Q: The target is a DUF1330 domain-containing protein from a SAR86 cluster bacterium.

Target sequence: MSDKDKPVYLVANLAVKDLEDFIQRYGAGVMPQLQKAGAEILAAAQPQLLEGNQGINRTVLIRFPNADIANNWYSSEEYQPLKNLRINELTTSGSAVFVEAFDPDAT

Starting binder: DEDEEEKKEKAAKKIVKEAKRQFDEGDEDVEEALKELKKLLKENAPKDKDEDYYDQIAFFILFALSFLPDDFDKVAKLLVKNFFDDD

The two are predicted to dock like this:
């Protein structure tokens, strides 16, 4: 199975200023884009901190069908206004990364 | 009309509570749970929409409940504002 067929996970750790505002101004707009991409939201909740100092209040875990789809969405012109809104107005800090799914048959 | 607004909020709260119940019972059959949620949406939300519209609402509800798990009234008001009400 090629690497292009592996699911990719978006892991975002966010310090959201106002949860209702985030849902209304970001969430409502991004859901159609994720649905169109075949993405699945696996978690979008307050994380339980086990160790470290993160200063975040929400962790979002999204599975995309593969890396091409994930990267194309993240860089799409359609997403950029929502991305900029999230980064510049709706959160005080955060991170977002893509991580490939574990493949025990790789290597 | 205030009666219509109250009916929209009541319907939205019913939908949100049912979605929360299905979410809390786990997802042994996620596809079936989504079917039941979409059926409830078609009965109580704006009519004459396609399946993508109801899918968007279902995803929105699950996302909003993940962010506001104990505040069904707020989730219901957000649902009305974003999908039920446009005048």

All structures and outcomes here are computed, not measured.

What does glycine in place of Asp52, with asparagine in place of Leu78, do to the starting binder, our baseline?

A: Predicted binding weakens, with no reliable pose. Asp52 only grazes the target's Gln35, but Leu78 rests against its Ile23 and Gln24. Polar asparagine may suit that patch poorly, and glycine may loosen the binder's third helix.

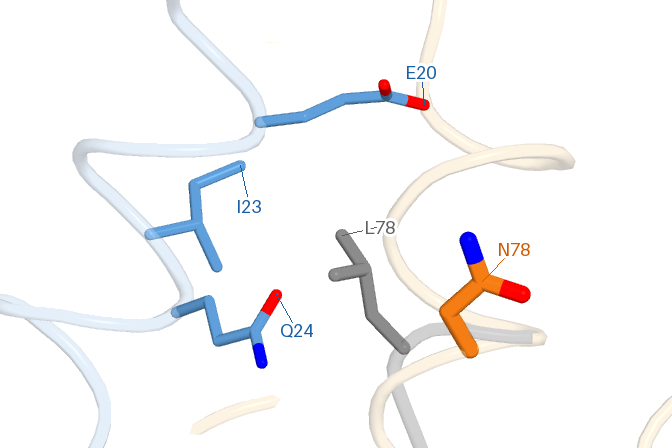
Asparagine in place of Leu78, overlaid on the baseline pose near target Glu20, Ile23 and Gln24, with the old side chain gray, the new orange and the target blue. Here and below, any dashes link polar atoms that lie close in one sampled model; only those that persist from model to model count as bonds in the text.

Q: How would you characterise valine in place of Asp52, asparagine in place of Asp55, methionine in place of Phe63 and tyrosine in place of Leu68?

A: Unfavourable: modelled binding suffers and the pose becomes uncertain. The aspartates hardly touch the target, whereas Phe63 and Leu68 cover its hydrophobic surface around Ile23, making them likelier causes.

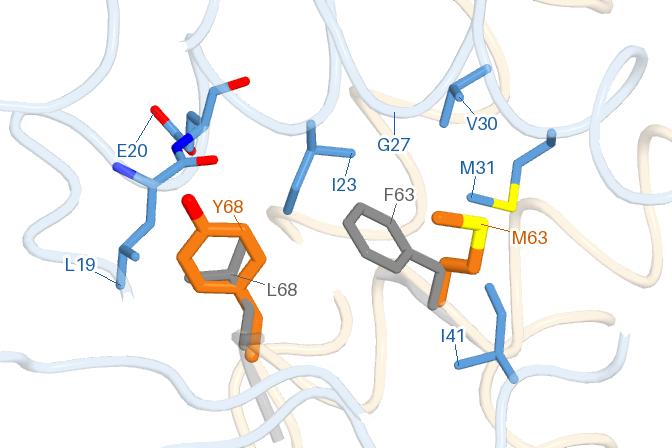
Methionine in place of Phe63 and tyrosine in place of Leu68, overlaid on the baseline pose near target Leu19, Ile23 and Met31.

Q: How does a mutant with tyrosine in place of both Phe63 and Phe67, serine in place of Ala64 and isoleucine in place of Leu68 compare?

A: It probably underperforms the baseline, and no clear pose is predicted. All these positions touch the target's Ile23, so the added hydroxyls may be costly to bury.

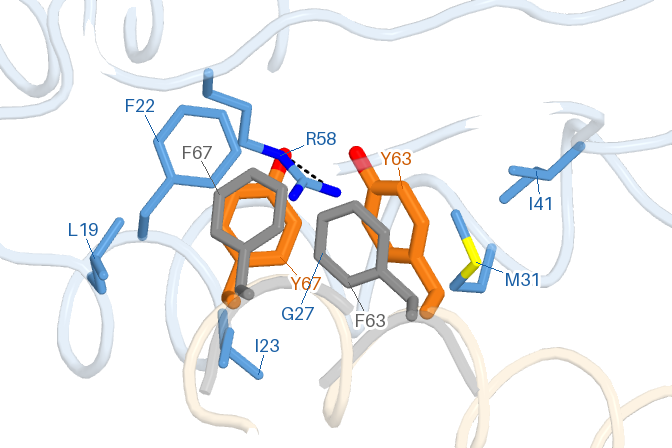
Tyrosine in place of Phe63 and Phe67, near target Phe22, Ile23 and Ile41.

Q: What follows from valine in place of Phe60?

A: Binding is predicted to weaken, without a dependable pose. The ring lies against the target's Ile23 and Ala28, and valine is probably too short to replace it.

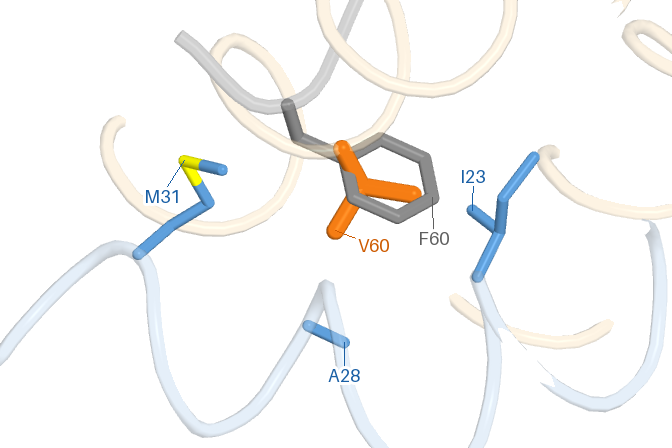
Valine in place of Phe60, near target Ile23, Ala28 and Met31.

Q: What is the effect of phenylalanine in place of Val30?

A: Highly favourable: predicted binding improves greatly, and this becomes the baseline. Valine makes no lasting contact, but the larger ring reaches from the second helix to the target's strand at Glu40 and Ile41, apparently widening the interface. The binder's Phe59 also gains the target's Leu34 and Ala39.

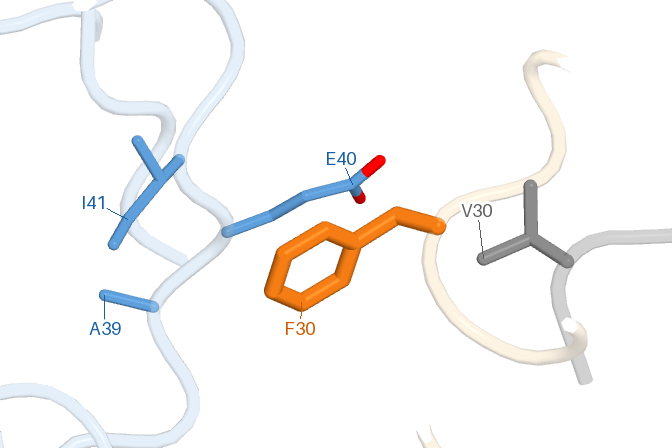
Phenylalanine in place of Val30, with the old binder overlaid on the new pose, near target Ala39, Glu40 and Ile41.

Q: How do tyrosine in place of both Asp52 and Phe67, leucine in place of Ala64 and valine in place of Leu68 fare?

A: They probably fall far below the baseline, with no trustworthy pose. Asp52's hydrogen bond to the target's Gln35 and the packing around its Leu19 and Ile23 are disturbed together, so the cause is unclear.

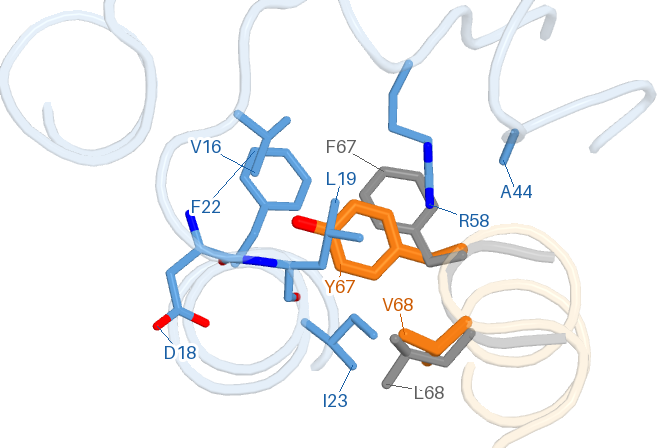
Tyrosine in place of Phe67 and valine in place of Leu68, overlaid on the baseline pose near target Leu19 and Ile23.

Q: What happens with leucine in place of Phe30 and valine in place of Asp55?

A: Computed binding weakens. Leucine loses the target's Glu40 and Ile41, suggesting too little reach. Valine still touches the target's Gln35, but the binder's Gln56 loses its hydrogen bond there.

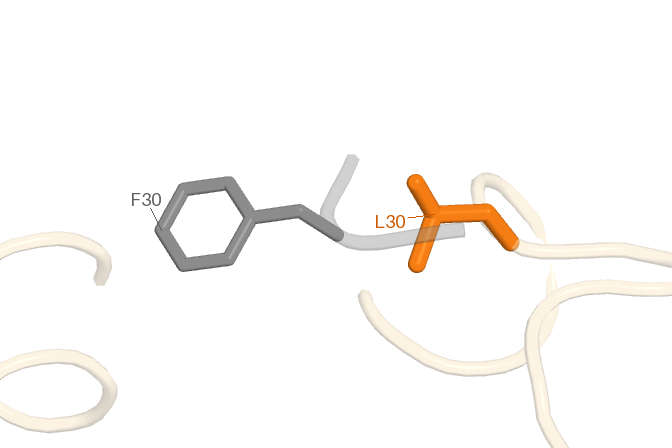
Leucine in place of Phe30, with the old binder overlaid on the new pose and no target residue close enough to draw.

Q: How would you describe histidine in place of Phe30, with leucine in place of Asp52, Gln56 and Phe60?

A: Very unfavourable in the prediction. Histidine loses the target's strand, the hydrogen bonds to its Gln35 disappear, and Leu60 retains only its Ala28. Leu56 adds contact with the target's Met31, apparently too little compensation.

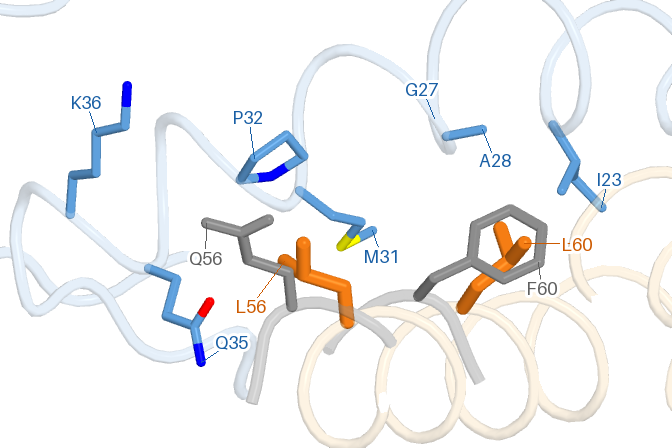
Leucine in place of Gln56 and Phe60, near target Ala28, Met31 and Gln35.

Q: Where do arginine in place of Gln56, tryptophan in place of Phe60, asparagine in place of Ala64 and valine in place of Phe67 leave the binder?

A: Probably far behind the baseline, with no settled pose. Tryptophan may crowd the target's Gly27 and Ala28, asparagine brings polarity to its Ile23, and valine may underfill the space beside its Phe22.

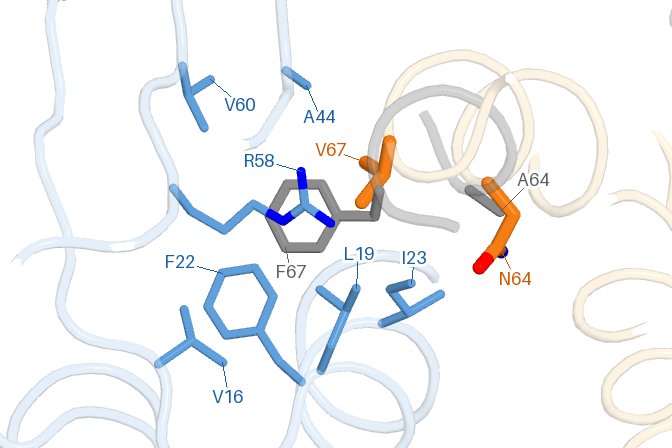
Valine in place of Phe67 and asparagine in place of Ala64, near target Phe22, Ile23 and Ala44.

Q: What does serine in place of Gln56 do?

A: Predicted binding is about unchanged, so the baseline stays. Serine still touches the target's Pro32 but loses the hydrogen bond to its Gln35, which therefore seems dispensable.

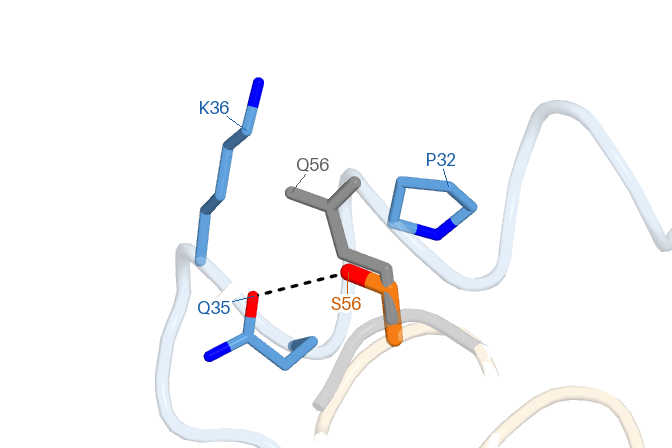
Serine in place of Gln56, near target Pro32 and Gln35.

Q: What is the effect of alanine in place of Glu18 and threonine in place of Gln56?

A: Unfavourable: modelled binding suffers. Position 18 stays off the interface, and threonine exchanges the target's Gln35 for Met31. The binder's Phe30 loses the target's Ile41, but the contacts do not reveal which substitution is responsible.

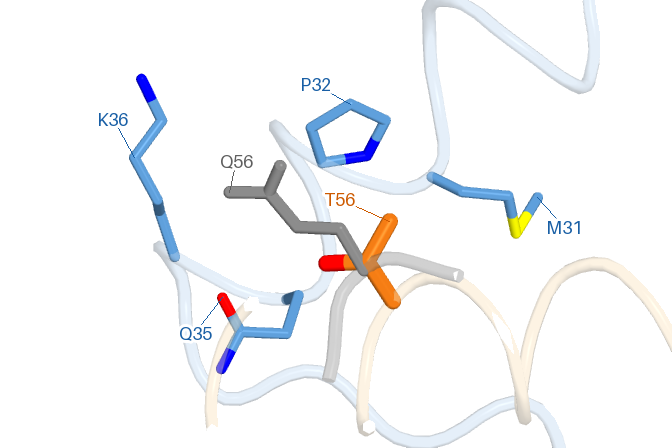
Threonine in place of Gln56, near target Met31, Pro32 and Gln35.

Q: How do valine in place of Phe30, leucine in place of Phe59, histidine in place of Phe67 and tyrosine in place of Leu68 compare?

A: They probably underperform badly, yielding no reliable pose. The rings contacting the target's Ile41 are removed, while more polar groups face its Leu19 and Ile23; either could hurt.

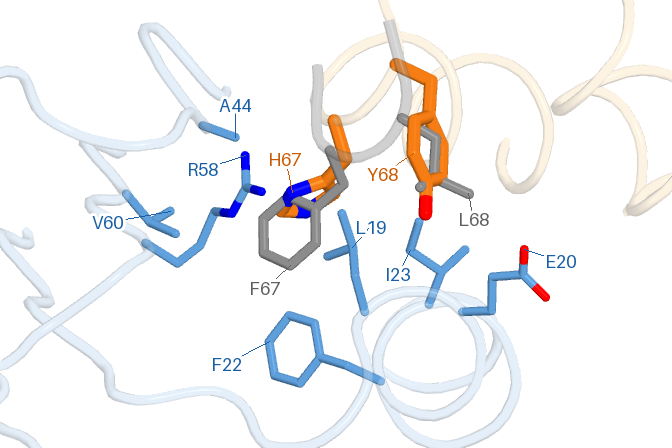
Histidine in place of Phe67 and tyrosine in place of Leu68, near target Leu19, Phe22 and Ile23.

Q: What follows from valine in place of Leu68 alone?

A: Predicted binding becomes much weaker and the pose uncertain. Leucine reaches from a loop to the target's Leu19 and Ile23. Valine is also hydrophobic, so length and shape seem to matter.

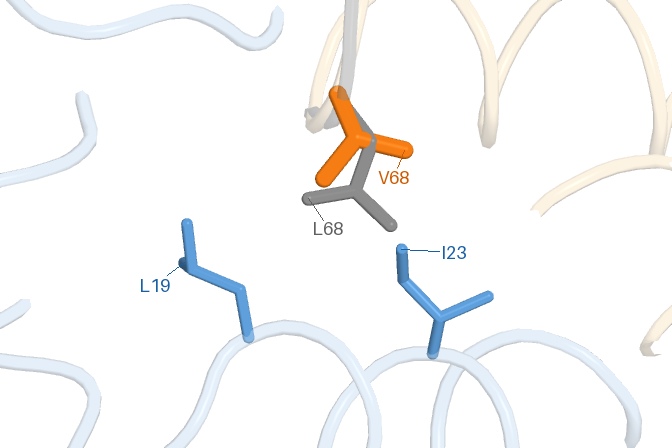
Valine in place of Leu68, near target Leu19 and Ile23.

Q: How would you characterise leucine in place of Ser66?

A: Unfavourable for computed binding. Serine touches the target's Ala44; leucine meets its Ile41 instead. The pose shifts and the binder's Phe30 loses the strand, perhaps because branched leucine fits awkwardly.

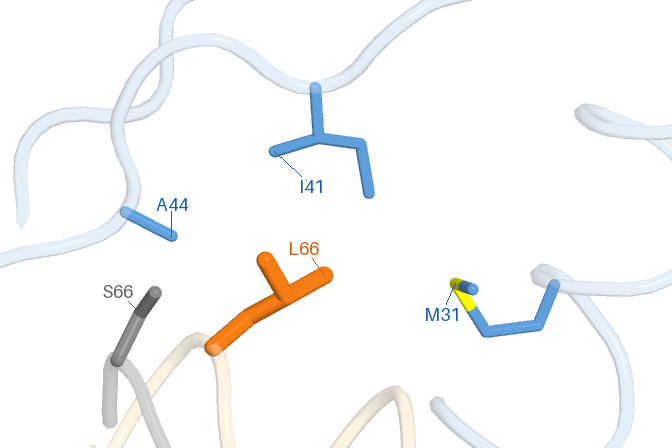
Leucine in place of Ser66, near target Met31, Ile41 and Ala44.

Q: How do serine in place of Asp55 and valine in place of Phe60 fare?

A: Probably far worse than the baseline, with no clear pose. Asp55 touches the target's Gln35, while Phe60 spans its helix from Ile23 to Met31. The earlier mutant with Val60 alone makes the lost ring the main suspect.

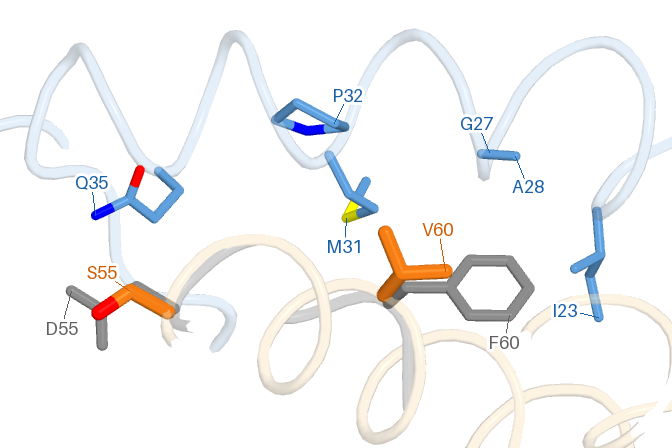
Valine in place of Phe60 and serine in place of Asp55, near target Ile23, Met31 and Gln35.

Q: What does tyrosine in place of Asp52 do by itself?

A: Predicted binding weakens sharply. Aspartate hydrogen-bonds to the target's Gln35, which tyrosine merely brushes, and the binder's Gln56 and Phe30 lose contacts too. A bulky ring seems to unsettle this polar edge.

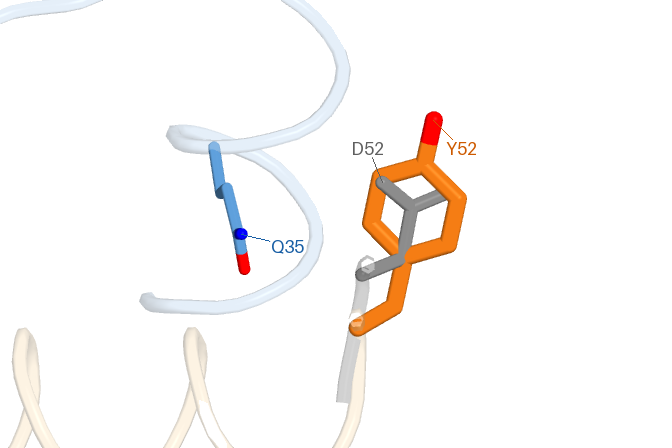
Tyrosine in place of Asp52, near target Gln35.

Q: What is the effect of tyrosine in place of Phe59 and methionine in place of Phe67?

A: Favourable: modelled binding improves, and both enter the baseline. Tyr59 keeps its packing on the target's Leu34 and Gln35 and adds a hydrogen bond to the Ala39 backbone. Flexible Met67 gives up the target's Leu19 and Val60, keeps Phe22, Ile23 and the bond to Arg58, and gains a backbone-to-backbone hydrogen bond with Ala44. Either substitution could drive the gain.

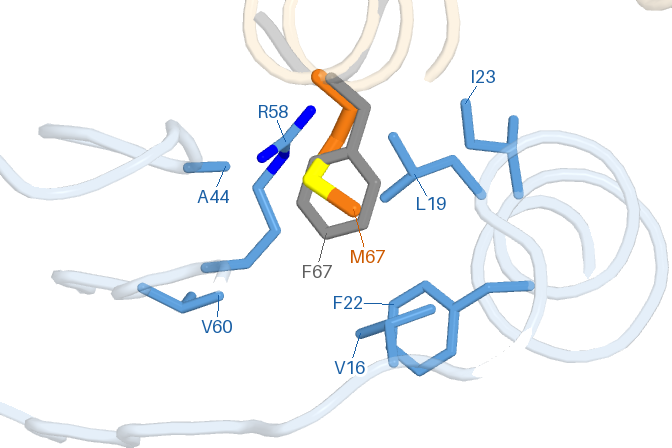
Methionine in place of Phe67, near target Phe22, Ile23, Ala44 and Arg58.

Q: How do glutamate in place of Asp52, threonine in place of Gln56, methionine in place of Ser66 and valine in place of Lys74 compare?

A: They probably outperform the baseline, and all carry forward. The longer Glu52 trades the hydrogen bond to the target's Gln35 for a salt bridge with its Lys36. Unbranched Met66 lies along the target's Ile41, Ala43 and Ala44, Val74 settles against its Glu20, and Thr56 keeps only its Pro32. No single substitution can be credited.

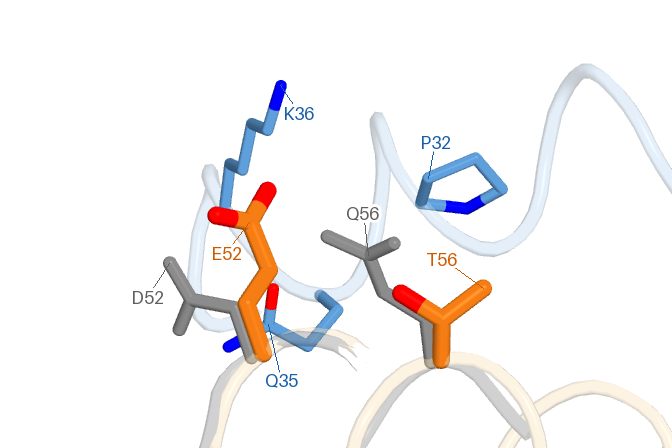
Threonine in place of Gln56 and glutamate in place of Asp52, near target Pro32, Gln35 and Lys36.

Q: What happens with lysine in place of Glu43 and alanine in place of Asn82?

A: Predicted binding is about unchanged, so neither is kept. Position 43 stays off the interface. Alanine loosens contact with the target's Ala28, but the binder's Phe83 now touches it, possibly compensating.

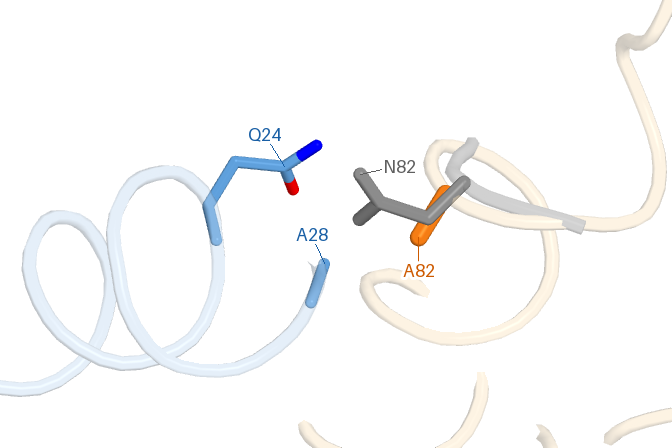
Alanine in place of Asn82, near target Gln24 and Ala28.

Q: Which design is best overall?

A: The one with Phe30, Glu52, Thr56, Tyr59, Met66, Met67 and Val74, predicted to bind far better than the start.

Final sequence: DEDEEEKKEKAAKKIVKEAKRQFDEGDEDFEEALKELKKLLKENAPKDKDEEYYDTIAYFILFALMMLPDDFDVVAKLLVKNFFDDD

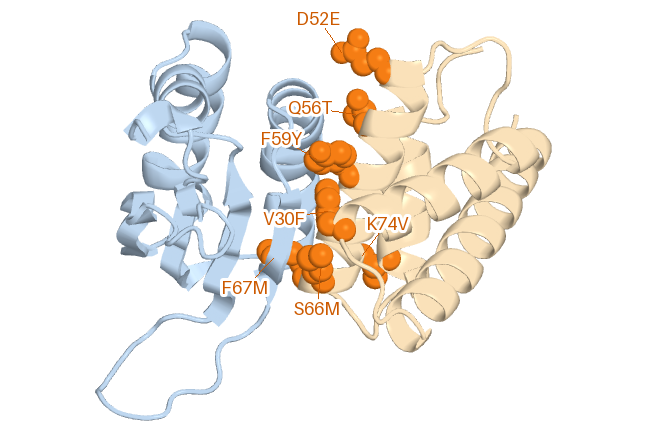
The final complex, with the target pale blue, the binder pale orange and side chains differing from the start as orange spheres.

Q: What does this target want from a binder?

A: The predictions favour hydrophobic cover from the target's Leu19 to Met31, supplied by the binder's Phe60, Phe63, Met67, Leu68 and Leu78. Along the target's strands, they favour phenylalanine at binder position 30 and, with less certainty, unbranched methionine at 66. Tyrosine at 59 suits the target's Ala39 backbone, and an acid at 52 suits its Gln35 and Lys36, while binder positions 56 and 82 seem more tolerant.

They argue against shortening binder residues 30, 60 or 68, and against tyrosine at 52 or leucine at 66. Added polarity around the target's Ile23 also looks risky, though that evidence comes only from combined substitutions.